# Reviewing nanobody mutations against Demequina PqqD

The nanobody covers a surface of coenzyme PQQ synthesis protein D (PqqD) from Demequina where helices, strands and loops present hydrophobic side chains among glutamates. Nothing here has been made or assayed, so all structures and binding effects are predictions.

Target: MIPDDALVTATWDDLIERDGQALALSGNDVSLLSELATAAVLFCAEGDATVSAIAAHLEELFGAPEGADTSAAVREVLTTLQNRGVVSITG

Starting nanobody: EVQLVESGGGLVQPGGSLRLSCVGSGRVLGYYAIGWYRQAPGQEPEFLARIRLSGTTDYADSVKGRFTISRDLAKSTVYLQMDYLKPEDTAVYYCNANRRRIGDEAWGQGTQVTVSS

This is the structural model for those sequences.
């Protein structure tokens, strides 16, 4: 489980946003990001951020998910982004 | 496309207060840092205040202690509370949306603030 104080760093090589979703390039991989993932990536692109700060920002922006654990959803998104080379998680 | 609309300007006496609003299209506050600038005729534009995606704020020394930037993400709105206004604060006030790493930027049309007896 990724700790709340883990640091998230944007590691994409290039990013294009269209219609509230971003395309991120990392190496040879192109990833179409969901609206939630796009907001997370743009948040940590302004400066490194903890998992908890990203979660708080996303909850403030989109509201708490109905019947879902916001932290679990955020960790799943960040893990997927790390696997695609879009972010790096340390901690 | 980012669109920004300022409002709340007007005529006020020295020592008075005004609150400016900047309404952004869509979820602009989730994607852009928002700043306030002003420009008086014949002068260079002046940075006043900025609120970043994290909610952290920066102020120019010239307005620190008198101006306060804040936001309401649900309303897609950034505010500039201006207290203890002086005739020197007379200018057109603009809001600006900026993304540092992507490098794109948008400006509002401006709202006039006049501080006069």
């Amino acid at each position: 489980m990724i700790p709340d104080d883990a640091l998230v760093t944007a590691t994409w090589d290039d990013l294009i946003e269209r219609d509230g979703q971003a395309l991120a390039l990392s190496g040879n991989d192109v990833s179409l990001l969901s609206e939630l993932a796009t907001a997370a990536v743009l948040f940590c692109a302004e400066g490194d951020a903890t998992v908890s700060a990203i979660a708080a920002h996303l909850e403030e922006l989109f509201g708490a998910p109905e019947g879902a654990d916001t932290s679990a959803a955020v960790r799943e998104v960040l893990t997927t982004l790390q696997n695609r080379g879009v972010v790096s998680i340390t901690g | 496309e980012v669109q920004l609309v300022e409002s709340g300007g007007g005529l006020v006496q020295p020592g008075g207060s005004l609150r400016l609003s900047c309404v952004g299209s869509g979820r602009v506050l989730g994607y852009y840092a928002i700043g306030w600038y002003r420009q008086a005729p014949g002068q260079e534009p002046e940075f006043l205040a900025r609120i970043r995606l994290s909610g952290t704020t920066d102020y120019a020394d010239s307005v620190k202690g008198r101006f306060t930037i804040s936001r309401d993400l649900a309303k897609s709105t950034v505010y500039l509370q201006m207290d203890y206004l002086k005739p020197e604060d007379t200018a057109v006030y603009y809001c600006n949306a900026n993304r540092r790493r992507i490098g794109d930027e948008a400006w509002g049309q401006g709202t006039q603030v006049t501080v006069s007896s």

Numbering is sequential along each chain, not by an antibody scheme. Initially, CDR1 contacts target Glu35, Ala39, Leu42, Leu61 and Phe62, CDR2 rests on Phe43 and Glu46, and CDR3 reaches Ala10, Trp12, Leu15, Glu17 and Glu46. Each candidate mutates the nanobody and is compared with the template, the best design so far.

## 1. Leu29Asn

Leu29Asn in CDR1 is predicted to impair binding severely. Leu29 has no persistent target contact, yet the mutant cannot be placed reliably on PqqD. The leucine may support the loop through hydrophobic packing that polar asparagine cannot supply.

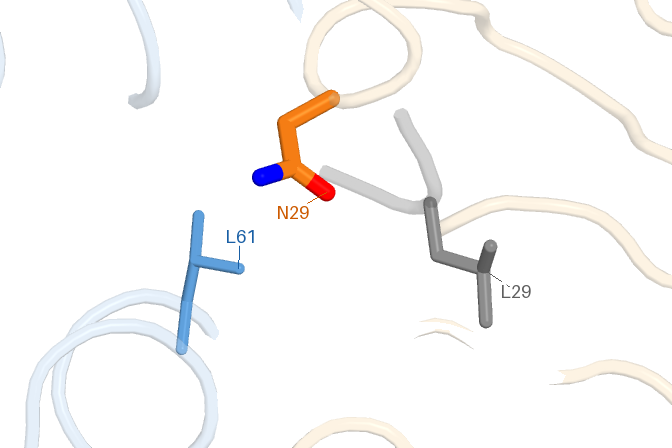
Leu29Asn overlaid on the earlier pose near target Leu61, with the old side chain gray, the new one orange and target residues blue. Each close-up shows one of several predicted models, with close polar atoms joined by dashes; the description keeps to bonds found in a majority of the models.

## 2. Arg100Leu

Arg100Leu in CDR3 is expected to leave affinity about the same, and the template stands. The backbone hydrogen bond from position 100 to target Glu46 disappears. Binder Arg52 now packs against that glutamate and the Leu53 backbone hydrogen-bonds to it, possibly compensating.

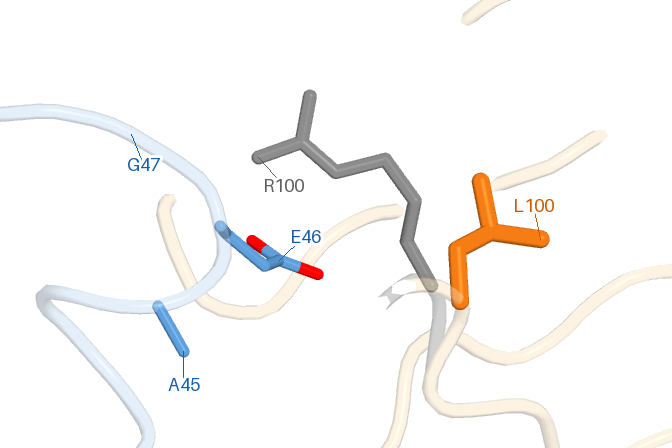
Arg100Leu with target Ala45, Glu46 and Gly47.

## 3. Ser54Gly

In CDR2, Ser54Gly is predicted to improve binding and becomes the template. Serine packs against target Phe43, whereas glycine only grazes Phe43 and His57. Binder Arg27 also loses its hold on target Leu61 and Phe62. Lost contacts do not explain a gain, but glycine may relieve crowding or permit a more comfortable turn.

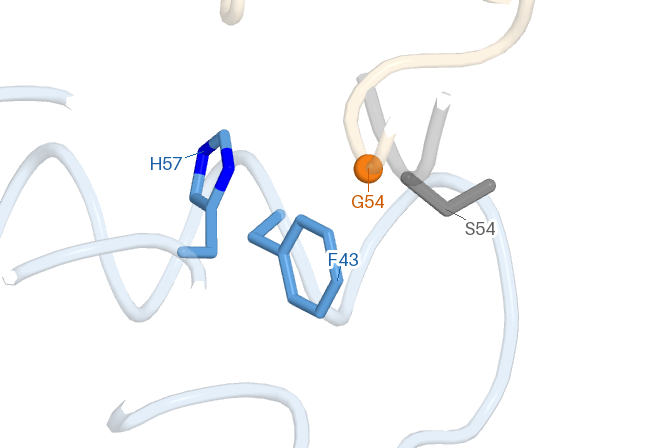
Ser54Gly with target Phe43 and His57.

## 4. Gly30Tyr

Gly30Tyr in CDR1 makes little difference to predicted binding and is set aside. Glycine's backbone hydrogen bond to target His57 gives way to a bond to the Leu61 backbone and packing on Leu61 and Phe62. Among other shifts, binder Tyr31 leaves target Leu61 and binder Arg99 leaves target Glu46, so gains and losses may cancel.

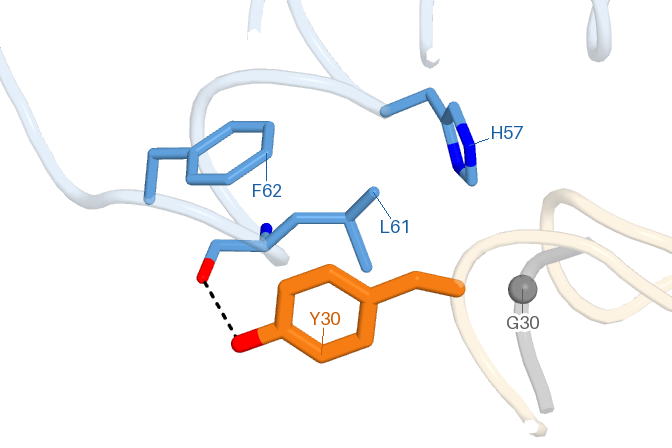
Gly30Tyr with target His57, Leu61 and Phe62.

## 5. Gly54Thr

Gly54Thr is expected to reduce affinity sharply. Threonine turns glycine's glancing contact into packing against target Phe43, as serine did. Filling this space evidently does not help, and a branched side chain may crowd the helix or strain CDR2.

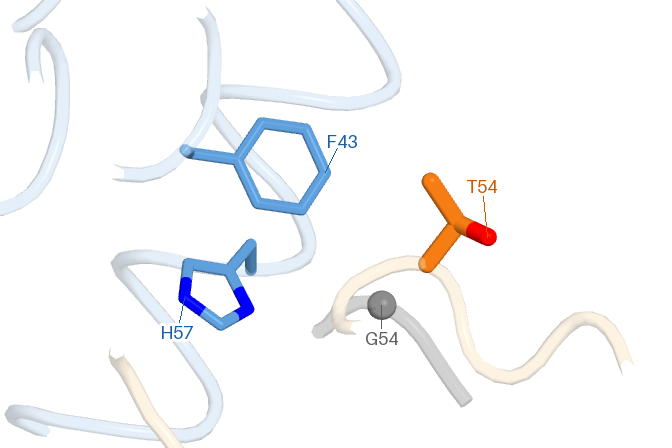
Gly54Thr with target Phe43 and His57.

## 6. Ala33Pro

With Ala33Pro in CDR1, predicted binding is essentially unchanged, so the template stays. Proline packs against target Glu46, where alanine has no lasting contact. Binder Arg99 and Arg100 both let go of that glutamate, however, which suggests an even trade.

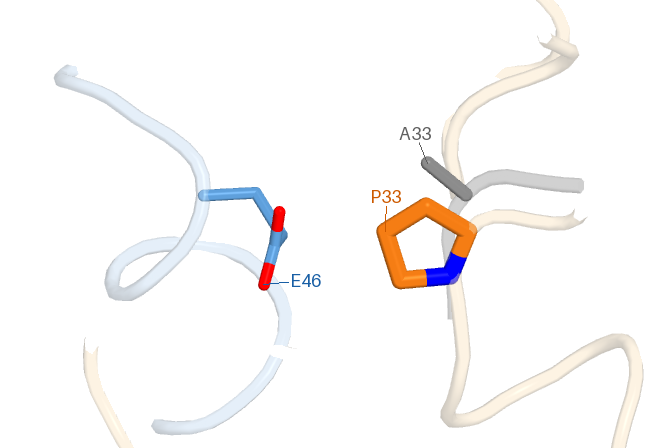
Ala33Pro with target Glu46.

## 7. Arg27Lys

Arg27Lys in CDR1 is predicted to diminish binding. In this template, Arg27 forms a salt bridge with target Glu17, packs on Gly20 and hydrogen-bonds to its backbone. Lysine keeps the charge but merely brushes target Leu61 and Phe62. Arginine's longer reach and broad guanidinium group probably matter.

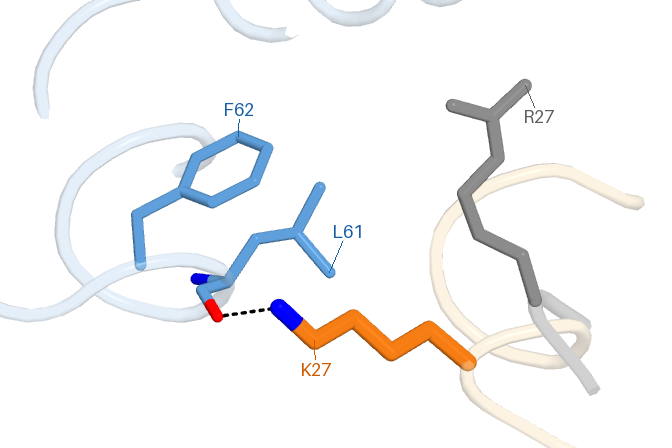
Arg27Lys with target Leu61 and Phe62, the old binder overlaid on the new pose.

## 8. Gly54Asn and Asn98Arg

Together, Gly54Asn and the CDR3 mutation Asn98Arg are expected to reduce affinity. Asn54 packs on target Phe43, while Arg98 loses asparagine's faint contact with target Glu46 and finds no steady partner. The effects cannot be separated, although the result fits a preference for glycine at 54.

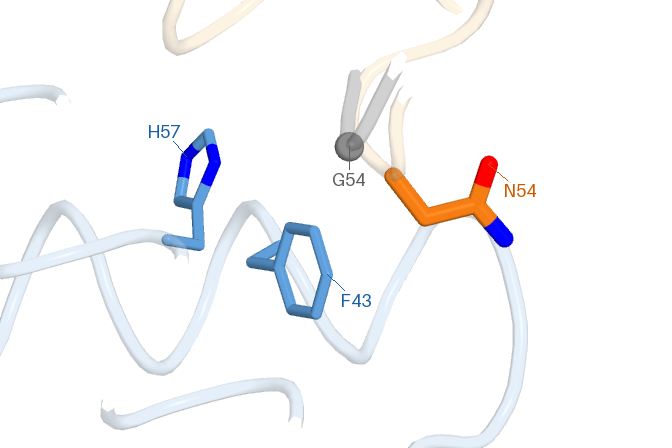
Gly54Asn with target Phe43 and His57.

## 9. Leu29Gly and Arg100Ala

The pair Leu29Gly and Arg100Ala is predicted to impair binding greatly. In the template, Leu29 lightly touches target Leu61 and the Arg100 backbone bonds to target Glu46, but the mutant has no dependable bound pose. Candidates 1 and 2 make losing Leu29 the likelier cause, without proving it.

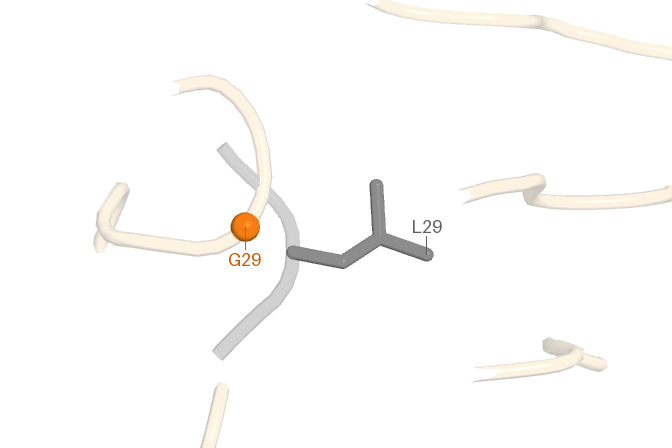
Leu29Gly overlaid on the earlier pose, with no target residue close enough to draw.

## 10. Gly30Arg

Gly30Arg is predicted to diminish binding. Like tyrosine, arginine exchanges the bond to target His57 for one to the Leu61 backbone and packs on Leu61, but it misses Phe62. Binder Tyr31 also loses target Ala39 and Leu61. A flexible, charged side chain may suit this hydrophobic patch less well than a ring.

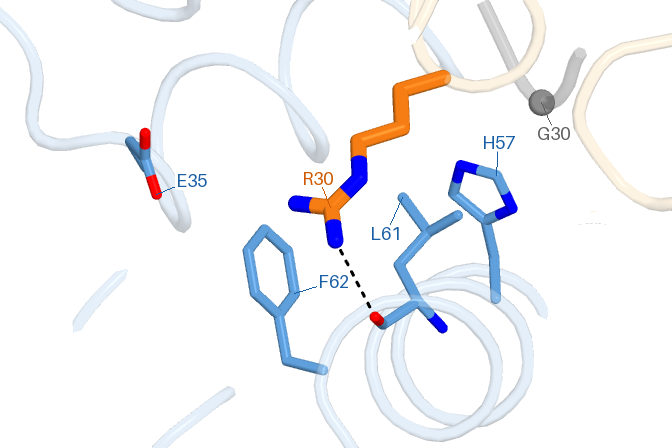
Gly30Arg with target Glu35, His57, Leu61 and Phe62.

## 11. Tyr32Trp

Tyr32Trp in CDR1 is expected to enhance affinity and joins Gly54 in the template. Neither residue contacts the target consistently, and binder Arg99 stops packing on target Glu46. The contacts leave the gain unexplained, though the larger ring might brace the loop internally.

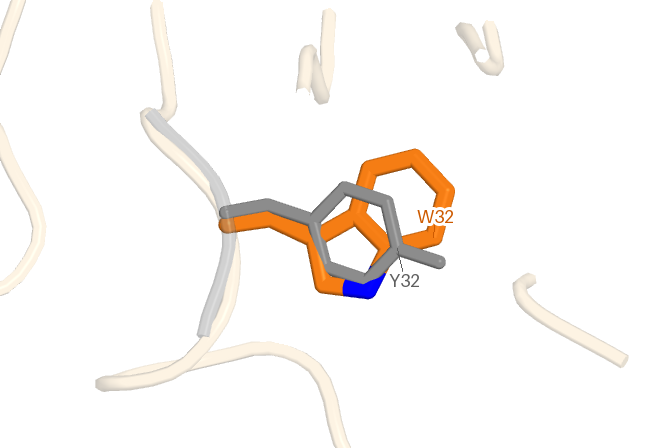
Tyr32Trp, with no target residue close enough to draw.

## 12. Gly30Tyr

On the Trp32 template, Gly30Tyr is predicted to impair binding substantially. Tyrosine again replaces the bond to target His57 with contacts to Leu61, but this time misses Phe62. Binder Arg27 leaves target Glu17 and Gly20 for a salt bridge with Glu35. The mutation was neutral beside Tyr32, so its effect appears to depend on the surrounding loop.

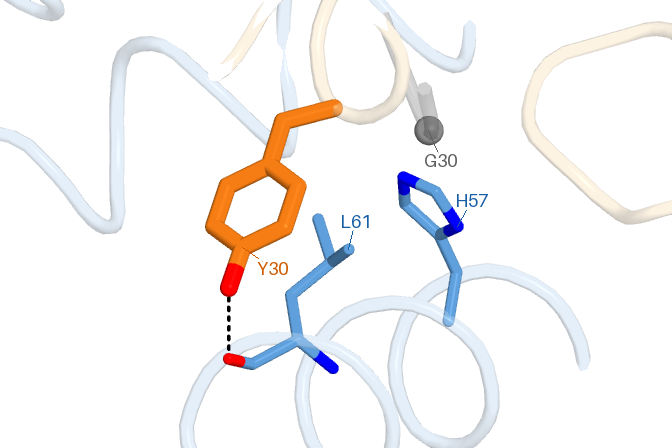
Gly30Tyr with target His57 and Leu61.

## 13. Ile34Thr

Ile34Thr, at the end of CDR1, is expected to reduce affinity. Neither side chain holds a target contact, so the interface offers no explanation. This position usually faces a nanobody's core, where smaller, polar threonine could loosen the packing.

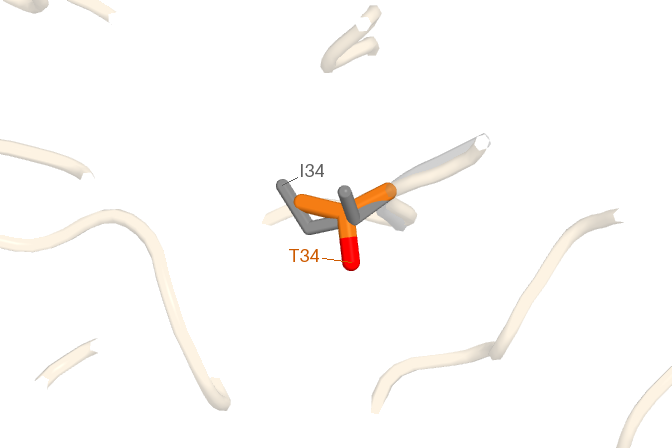
Ile34Thr, with no target residue close enough to draw.

## 14. Tyr31Arg and Gly54Ser

Combining Tyr31Arg in CDR1 with Gly54Ser is predicted to diminish binding heavily. Tyr31 packs on target Ala39, Leu42 and Leu61, of which arginine retains only Leu42. Arg31 takes over target Glu17 and the Gly20 backbone from binder Arg27, so its salt bridge merely replaces an existing one. Ser54 again packs on target Phe43. Either mutation could contribute to the loss.

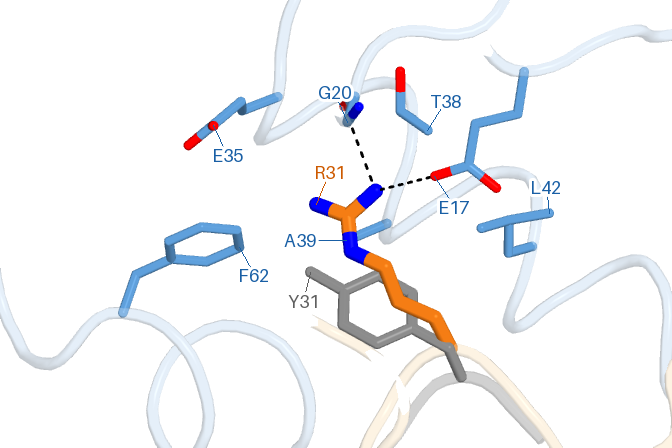
Tyr31Arg with target Glu17, Gly20, Glu35, Ala39 and Leu42 among the surrounding residues.

## 15. Gly30Tyr and Ala33Pro

Gly30Tyr with Ala33Pro is predicted to boost binding, and both enter the template. Tyr30 trades the bond to target His57 for one to the Leu61 backbone and packs on Leu61 and Phe62. Pro33 adds packing on target Glu46, and binder Tyr31 reaches target Gly20 and hydrogen-bonds to Glu35.

Binder Arg27 moves to target Glu35 just as in candidate 12, so that switch alone cannot explain either outcome. Only Pro33 distinguishes these two candidates. It may stiffen CDR1 in a shape that seats both tyrosines.

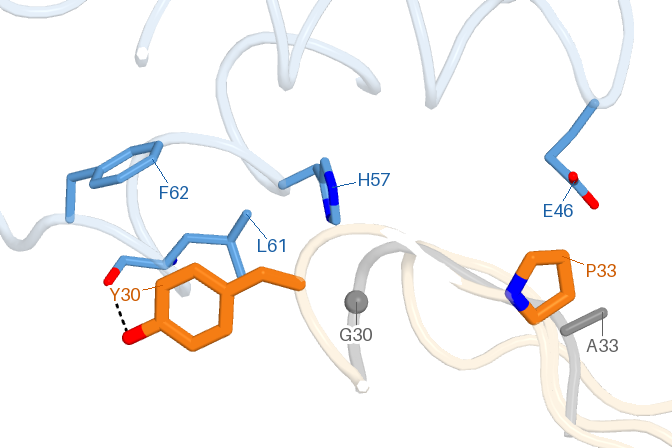
Gly30Tyr and Ala33Pro with target Glu46, His57, Leu61 and Phe62.

## 16. Arg101Ser

Arg101Ser in CDR3 is expected to reduce affinity drastically. Arginine hydrogen-bonds to the backbones of target Ala10 and Trp12 and packs against both, as well as Ala45. Serine keeps Ala45 and bonds to target Glu46, while binder Leu53 loses its packing there. The short side chain apparently cannot anchor CDR3 to the Trp12 loop.

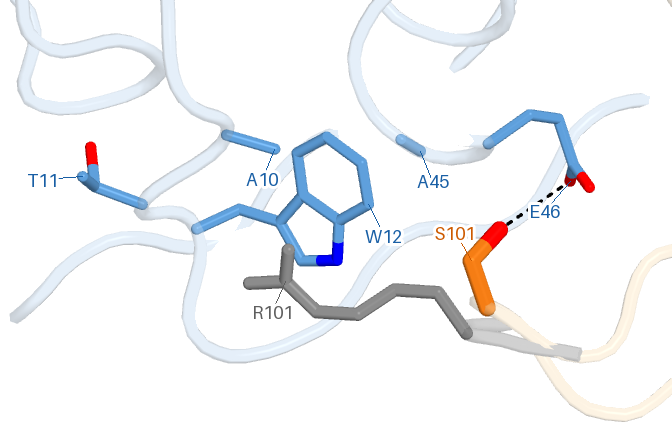
Arg101Ser with target Ala10, Thr11, Trp12, Ala45 and Glu46.

## The resulting design

The best design is candidate 15, carrying Gly30Tyr, Tyr32Trp, Ala33Pro and Ser54Gly. Its interface is confidently modelled, and it is predicted to bind far better than the starting nanobody.

Final nanobody: EVQLVESGGGLVQPGGSLRLSCVGSGRVLYYWPIGWYRQAPGQEPEFLARIRLGGTTDYADSVKGRFTISRDLAKSTVYLQMDYLKPEDTAVYYCNANRRRIGDEAWGQGTQVTVSS

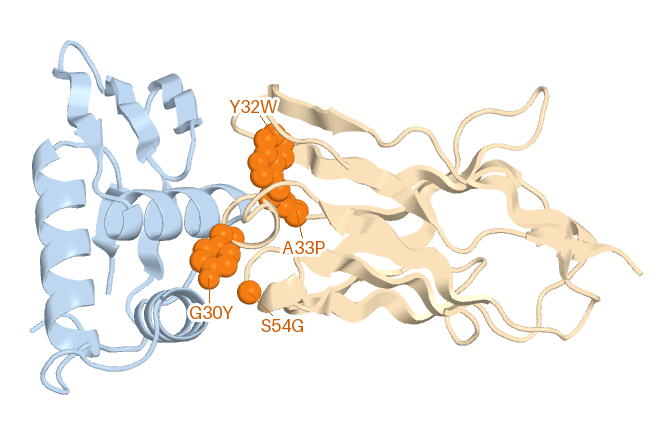
The final complex, with the target pale blue, the binder pale orange and side chains that differ from the start as orange spheres.

## What PqqD wants from a binder

The predictions favor long, basic side chains at the polar sites. Binder Arg101 grips the target backbone at Ala10 and Trp12, and Arg27 pairs with target Glu35. Binder Arg99 and framework Arg71 form salt bridges with target Glu17 and Glu60 respectively, though neither was varied.

The hydrophobic patches suit aromatic and aliphatic partners. Binder Tyr30 covers target Leu61 and Phe62, Tyr31 meets Leu42, Leu53 rests on Leu42 and Phe43, and Ile102 packs on Trp12 and Leu15. Tyr30 is favored only in combination with Pro33 on the Trp32 template.

Binder residues with little direct contact also count: the models favor Leu29, Trp32, Ile34 and Gly54. They argue against shortening Arg27 or Arg101, placing arginine at 30, making 29 or 34 polar, or adding a side chain at 54 to reach target Phe43.